# A nanobody against a PsbP C-terminal domain-containing protein

Target, a PsbP C-terminal domain-containing protein from Flavobacteriales: MMKKIILAFALVSGSLFFAQKTGVYDSPNYSINVPKGWKSTNDSDIVNIFPTNEIGAITISEYHDLNLPKEEMKKFILALYKSQDSENKVKENKSKKGYTEYFYEYFDEKEKLFWVTKAFQKEKALYLVTINCGQKFWNGNYMTLFNETFNSFKIKK

Starting nanobody: EVQLVESGGGLVQPGGSLRLSCAASGRTSSIGPMAWFRQAPGQEREFVAGINRDGSLILYADSVRGRFTNSRDNSKNTLYLQMNSLRAEDTAVYYCAATDSDNVIGILKAHGYDYWGQGTLVTVSS

Backbone model:
Amino acid sequence: MMKKIILAFALVSGSLFFAQKTGVYDSPNYSINVPKGWKSTNDSDIVNIFPTNEIGAITISEYHDLNLPKEEMKKFILALYKSQDSENKVKENKSKKGYTEYFYEYFDEKEKLFWVTKAFQKEKALYLVTINCGQKFWNGNYMTLFNETFNSFKIKK
Amino acid sequence: EVQLVESGGGLVQPGGSLRLSCAASGRTSSIGPMAWFRQAPGQEREFVAGINRDGSLILYADSVRGRFTNSRDNSKNTLYLQMNSLRAEDTAVYYCAATDSDNVIGILKAHGYDYWGQGTLVTVSS
């Protein structure tokens, strides 16, 4: 069995599922839009949303019954990528809706992948929402769709 | 091919301290994240503390932060949990867990771990 959750991009490229579903991925605790022609999957508590040509994905990880202080959260985000950056490279902001947002960009030199991570924490729930996309496509039209999809993420109450 | 054995559990009064150890044996050079989970009677198994391979990431459940200290000694392949200011609600069987992955995405979740010890009982009672 493949144990590599961080290989969400590899799951996307190894799995050819051409279900033409559009609309909203609607879970009990959050929603996120799914662009026309994109797919969504749920594998071991990891949700992937991706175009059919599999050039990248949005990945959502959900954690409950935890409330990490900012230092633990920043170290967790850096450790996801084995990053050598200092903690101040993980930006934080407290929304007026009462939750904390964390933001981090990372470039995987080996795989030539750009990653954008946004973490949302409200009370005892944590959501990691990431974009990964091949370097070749980072400044193209697909990034507009990735960003729009990414920004449609909403925590339900 | 990795075996984990917990020790150090026992009966202690509220406010007391215990130190748990988890000795790893077998193919220990492949071990990445390690964690403590606990399970009280009638409850789901819950995350207590986790630590990545080099100790640069240490995470705690909110209920134990400030009271428990998680550490590891890779030269002895041993994970430690120092538990101070113990409360009745800390009564549980404590399990050591490990995985041979070097990523941390699953460090907070029980299904992120491949190897488990048999547990050691901690009872906090007057």

The target site combines helical residues (Glu72, Lys75, Phe76, Ala79, Leu80), strand residues (Asp43, Ile46, Glu62, Tyr63) and loops bearing Asp45, Leu66, Leu68 and Lys82. The nanobody meets it with CDR2, CDR3 and part of its framework. Numbering is sequential along each chain and follows no antibody scheme.

All structures and binding outcomes here are computed, not measured. Each variant is made from, and compared with, the incumbent, the best design so far. Mutations are always in the nanobody.

## D100N/A110I

D100N/A110I ranks lower than the starting design. Neither CDR3 residue, Asp100 or Ala110, has a steady target contact, and the variant cannot be placed with confidence. Removing a charge or adding bulk may disturb the loop itself, but the contacts offer no explanation.

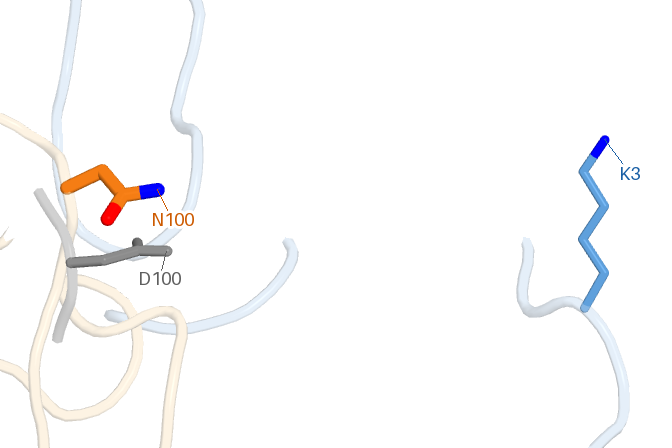
D100N near target Lys3, with the old side chain in gray, the new one in orange and target residues in blue. Only one of the repeated predictions is pictured each time, with dashes for its possible hydrogen bonds; some don't hold up in repeat predictions, and the text doesn't count them.

## S56I/L57F

Predicted binding is much weaker with S56I/L57F. In the incumbent's CDR2, Ser56 grazes target Lys75, while Leu57 rests on Lys75 and Phe76. The variant has no reliable binding geometry. Two larger side chains may crowd the helix, though either mutation could be responsible.

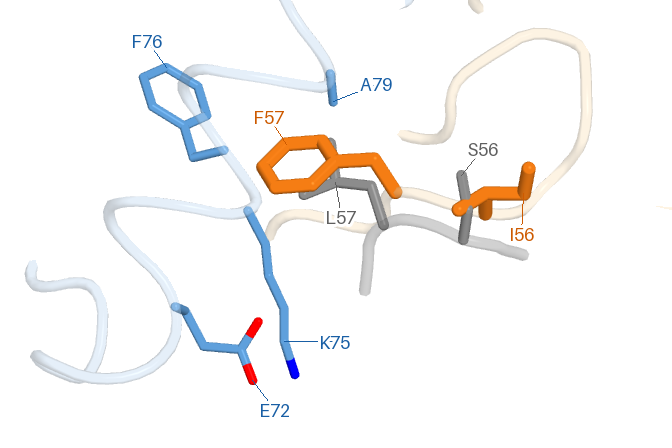
S56I/L57F beside target Glu72, Lys75, Phe76 and Ala79.

## L108D

L108D ranks far lower. CDR3 Leu108 sits against target Tyr63, Leu66 and Phe76, and with aspartate there the model finds no convincing complex. The likely cause is the cost of stripping water from a carboxylate in a hydrophobic patch.

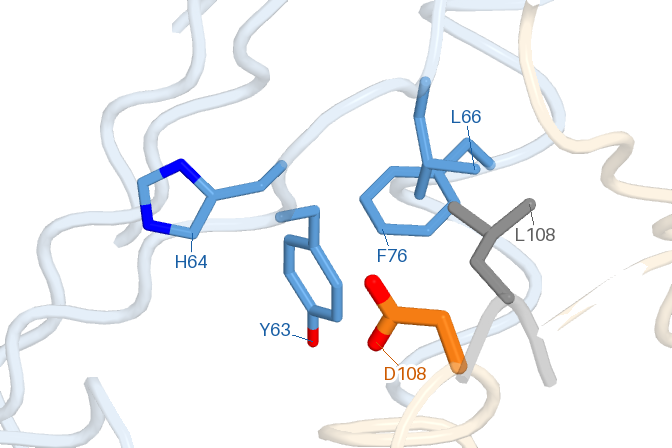
L108D among target Tyr63, His64, Leu66 and Phe76.

## S56R/L59R

With S56R/L59R, predicted binding is much weaker. CDR2 Leu59 lies against target Leu68, Glu72 and Phe76, and Ser56 just reaches Lys75. The variant's placement is uncertain. Arginine could disrupt the nonpolar packing at 59, be repelled by the lysine at 56, or both.

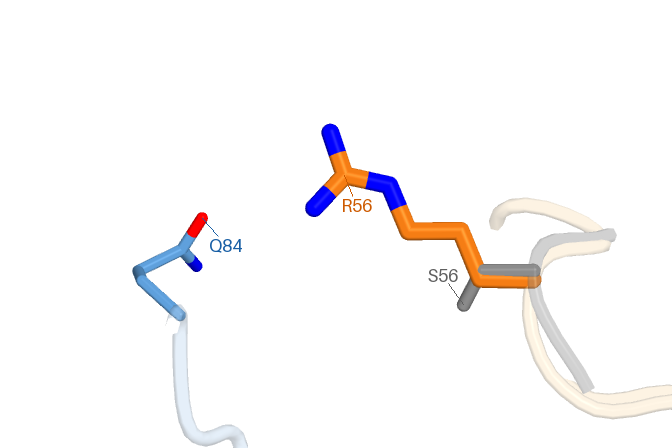
S56R near target Gln84, with the variant laid onto the earlier design's pose.

## I105L

I105L ranks higher and becomes the incumbent. Both isomers at this CDR3 position contact target Leu80 and form a backbone hydrogen bond to Tyr63. Leucine branches farther from the backbone and may fit more comfortably, but the unchanged contacts do not explain the gain.

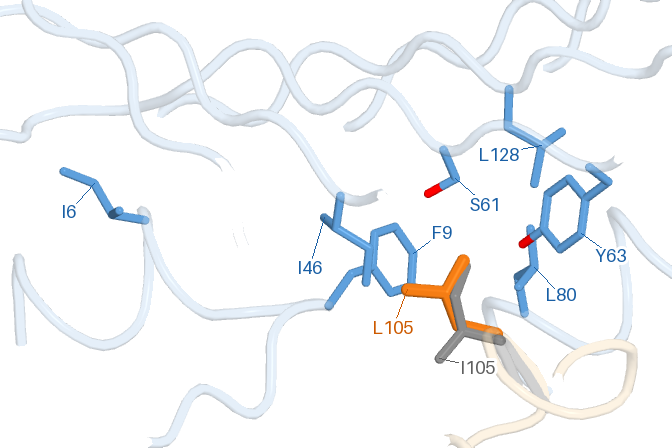
I105L surrounded by target Ile6, Phe9, Ile46, Ser61, Tyr63, Leu80 and Leu128.

## N103Y

N103Y ranks far below the incumbent. CDR3 Asn103 only brushes target Phe9, and the tyrosine variant yields no trustworthy pose. The ring may be too large here, or the loop may depend on asparagine's backbone preferences.

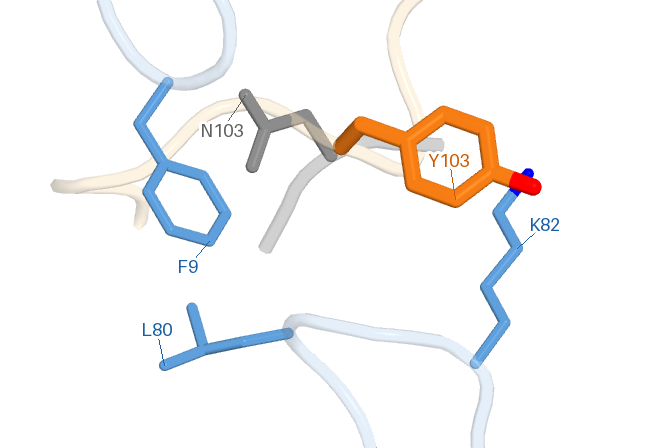
N103Y near target Phe9, Leu80 and Lys82, with the variant laid onto the earlier design's pose.

## I58V/H111S

Predicted binding is stronger with I58V/H111S, and both mutations are kept. CDR2 Val58 skims target Glu72, as isoleucine does. In CDR3, His111 lightly touches target Asp45, whereas serine has no steady partner. Both side chains shrink, but the contacts reveal neither the cause nor which mutation helps.

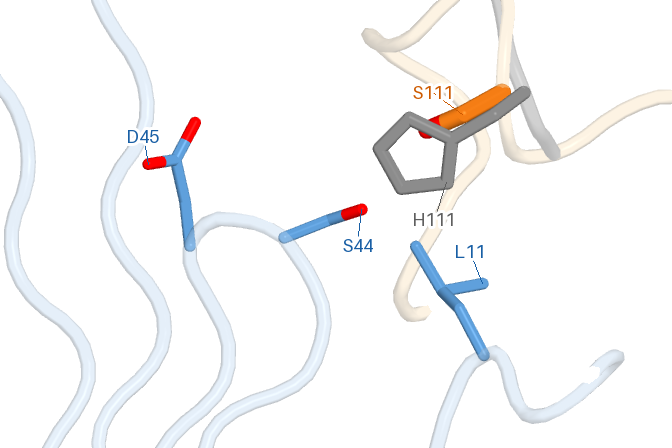
H111S near target Leu11, Ser44 and Asp45.

## L105I/G106E

L105I/G106E ranks far lower. Nanobody residue 105 keeps its contacts with target Tyr63 and Leu80 but loses one that leucine makes with Phe9 in this incumbent. Glu106 barely reaches target Lys3 and Ile46, where glycine has no steady contact, and nanobody Leu59 parts from target Phe76. Undoing I105L probably costs something, and replacing a flexible glycine may also strain CDR3.

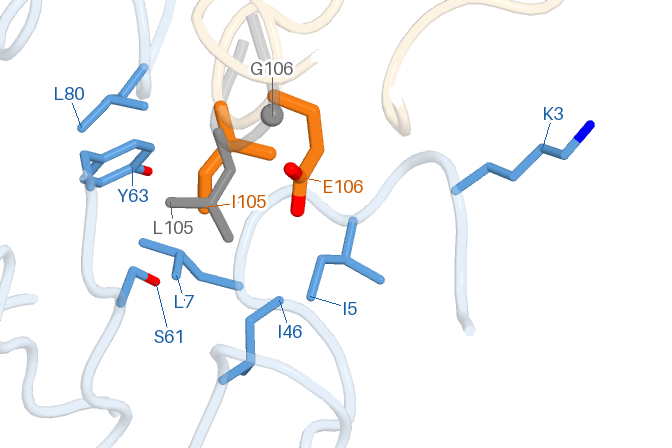
L105I/G106E with target Lys3, Ile5, Leu7, Ile46, Ser61, Tyr63 and Leu80.

## K109Y

K109Y gives weaker predicted binding. CDR3 Lys109 lies along target Tyr63 and hydrogen-bonds to the Glu62 backbone. Tyrosine preserves both interactions and adds packing on Asp45, Ile46 and Glu62. The extra contact does not pay, perhaps because a positive charge better suits this acidic region.

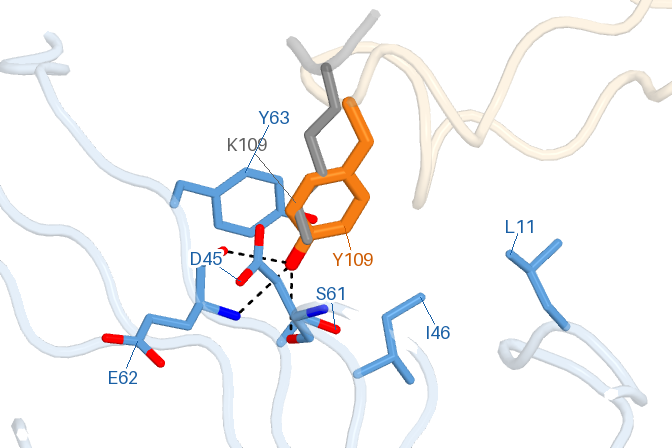
K109Y beside target Leu11, Asp45, Ile46, Ser61, Glu62 and Tyr63.

## D102E

D102E ranks about level with the incumbent and is not retained. CDR3 Asp102 touches target Lys82 in this model, and the longer glutamate also forms a salt bridge with it. Nanobody Lys109 gains a hydrogen bond to the target's Asp45 backbone. Aspartate makes the same salt bridge in the starting design, so either acid seems adequate.

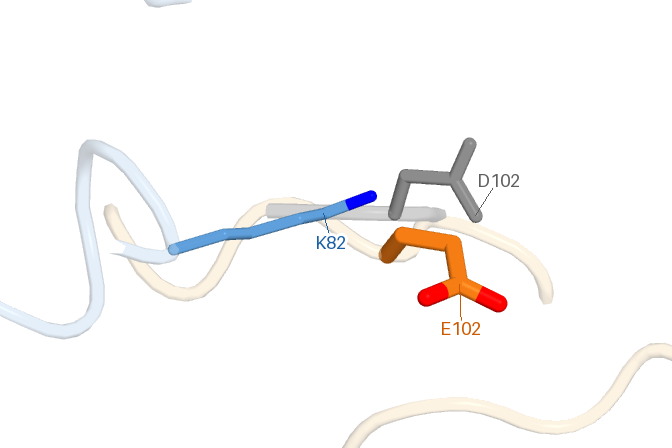
D102E facing target Lys82.

## L108F/G112K

L108F/G112K ranks higher, and the pair is carried forward. Phe108 keeps leucine's contacts with target Tyr63, Leu66 and Phe76 and also reaches Leu68. Lys112 forms a salt bridge with target Asp43, where glycine has no steady partner.

Nearby, nanobody Lys109 gains packing on target Ser44 and Ile46, and nanobody Ser111 hydrogen-bonds to Ser44, although CDR2 Leu59 loses target Phe76. Fuller hydrophobic packing and the new charge pair are both plausible contributors, and their effects cannot be separated.

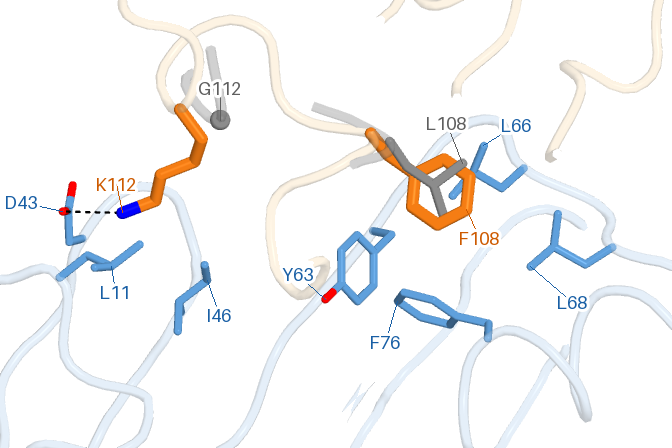
L108F/G112K with target Leu11, Asp43, Ile46, Tyr63, Leu66, Leu68 and Phe76.

## S101D/S111G

Predicted binding is much weaker for S101D/S111G. In CDR3, Asp101 only grazes target Lys3, where serine has no steady contact, and Gly111 gives up the hydrogen bond to target Ser44.

Nanobody Leu105 loses target Ile46, and its backbone bond to Tyr63 passes to nanobody Gly106. Nanobody Lys109 trades a bond to the target's Ser44 backbone for a salt bridge with Asp45. This suggests an unfavorable shift of the loop, which either mutation could cause.

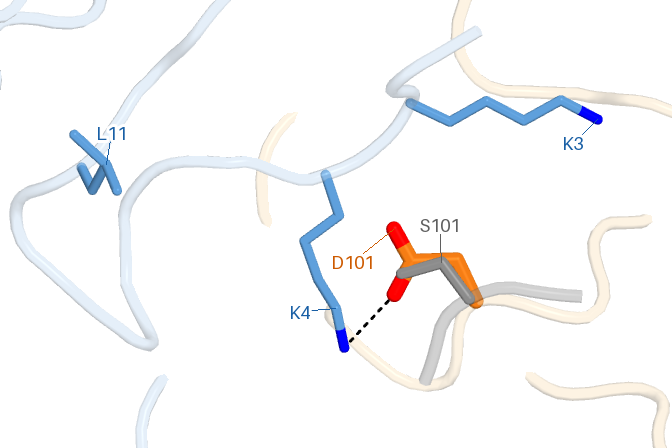
S101D near target Lys3, Lys4 and Leu11.

## L57D/V104R

L57D/V104R ranks far lower. CDR2 Leu57 covers target Lys75, Phe76 and Ala79, while CDR3 Val104 meets Phe76, Ala79 and Leu80. No dependable complex emerges for the variant. Both mutations put charge against a largely nonpolar helix face, a likely mismatch even with Lys75 nearby.

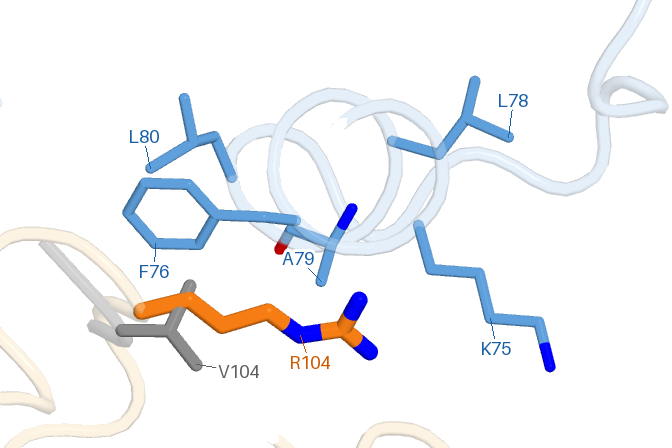
V104R near target Lys75, Phe76, Leu78, Ala79 and Leu80, with the variant laid onto the earlier design's pose.

## F108V

With F108V, predicted binding is much weaker. Valine retains target Tyr63 and Leu66 but falls short of Leu68 and Phe76. Nanobody Leu59 picks up target Leu68, while nanobody Lys109 loses Ser44 and Ile46. Taken with L108D, this suggests that position 108 needs size as well as hydrophobicity.

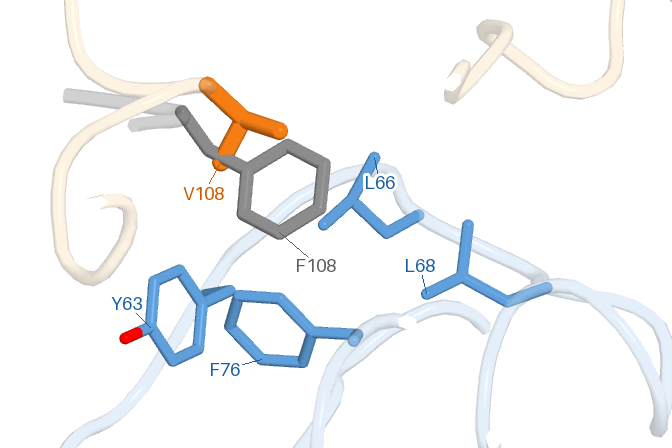
F108V among target Tyr63, Leu66, Leu68 and Phe76.

## V104L

V104L ranks higher and replaces the incumbent. CDR3 Val104 contacts target Phe76, Ala79 and Leu80, whereas leucine keeps only Ala79. Meanwhile, nanobody Leu59 regains target Phe76. The two loops may settle better on the helix, but the contacts alone do not account for the gain.

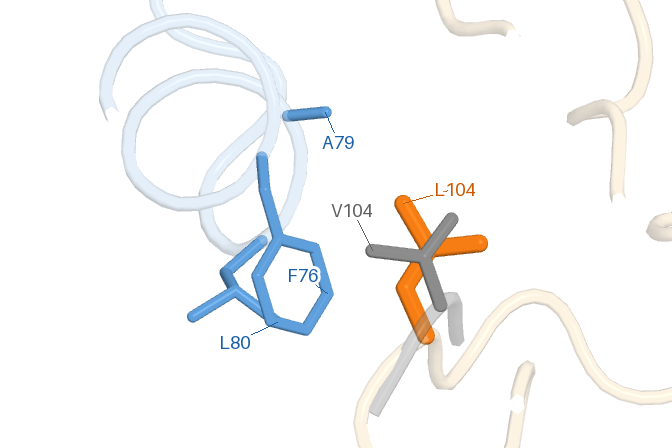
V104L beside target Phe76, Ala79 and Leu80.

## The final design

The best design carries I58V/V104L/I105L/L108F/H111S/G112K. It ranks far higher than the start, and its interface is predicted with confidence.

Final nanobody: EVQLVESGGGLVQPGGSLRLSCAASGRTSSIGPMAWFRQAPGQEREFVAGINRDGSLVLYADSVRGRFTNSRDNSKNTLYLQMNSLRAEDTAVYYCAATDSDNLLGIFKASKYDYWGQGTLVTVSS

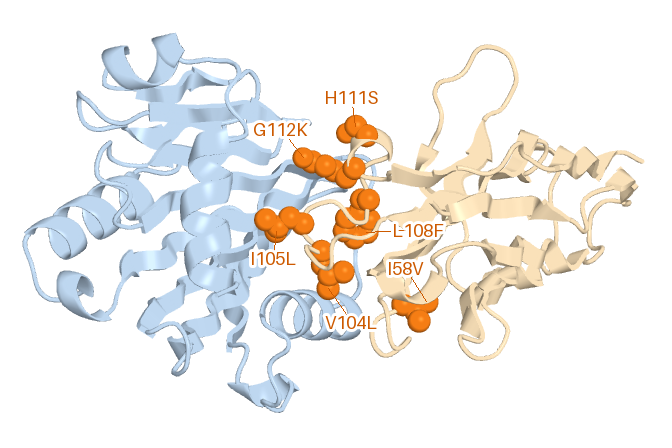
The final complex, with the target in pale blue, the nanobody in pale orange and side chains that differ from the start as orange spheres.

## What the target wants from a binder

The predictions favor a hydrophobic center built around target Tyr63 and Phe76. Nanobody position 108 calls for a large nonpolar side chain, with phenylalanine in the best design. Leucine is preferred at 104 and 105, the latter also anchoring its backbone to target Tyr63. Nanobody Leu57 and Leu59 cover the target's helix face.

Around this center, the favored design matches charges. Nanobody Lys109 and Lys112 lie near the target's acidic residues, with Lys112 paired to Asp43, and nanobody Ser111 bonds to target Ser44. Either acid at nanobody position 102 suits target Lys82. Framework Arg65, never varied, pairs with target Glu72.

The predictions argue against aspartate or valine at nanobody position 108 and tyrosine at 103 or 109. Charge at 57, 59 or 104, added bulk at 56 or 57, and replacement of Gly106 or Ser111 also look risky, though these appear only in double mutations. More contacts do not by themselves bring stronger predicted binding.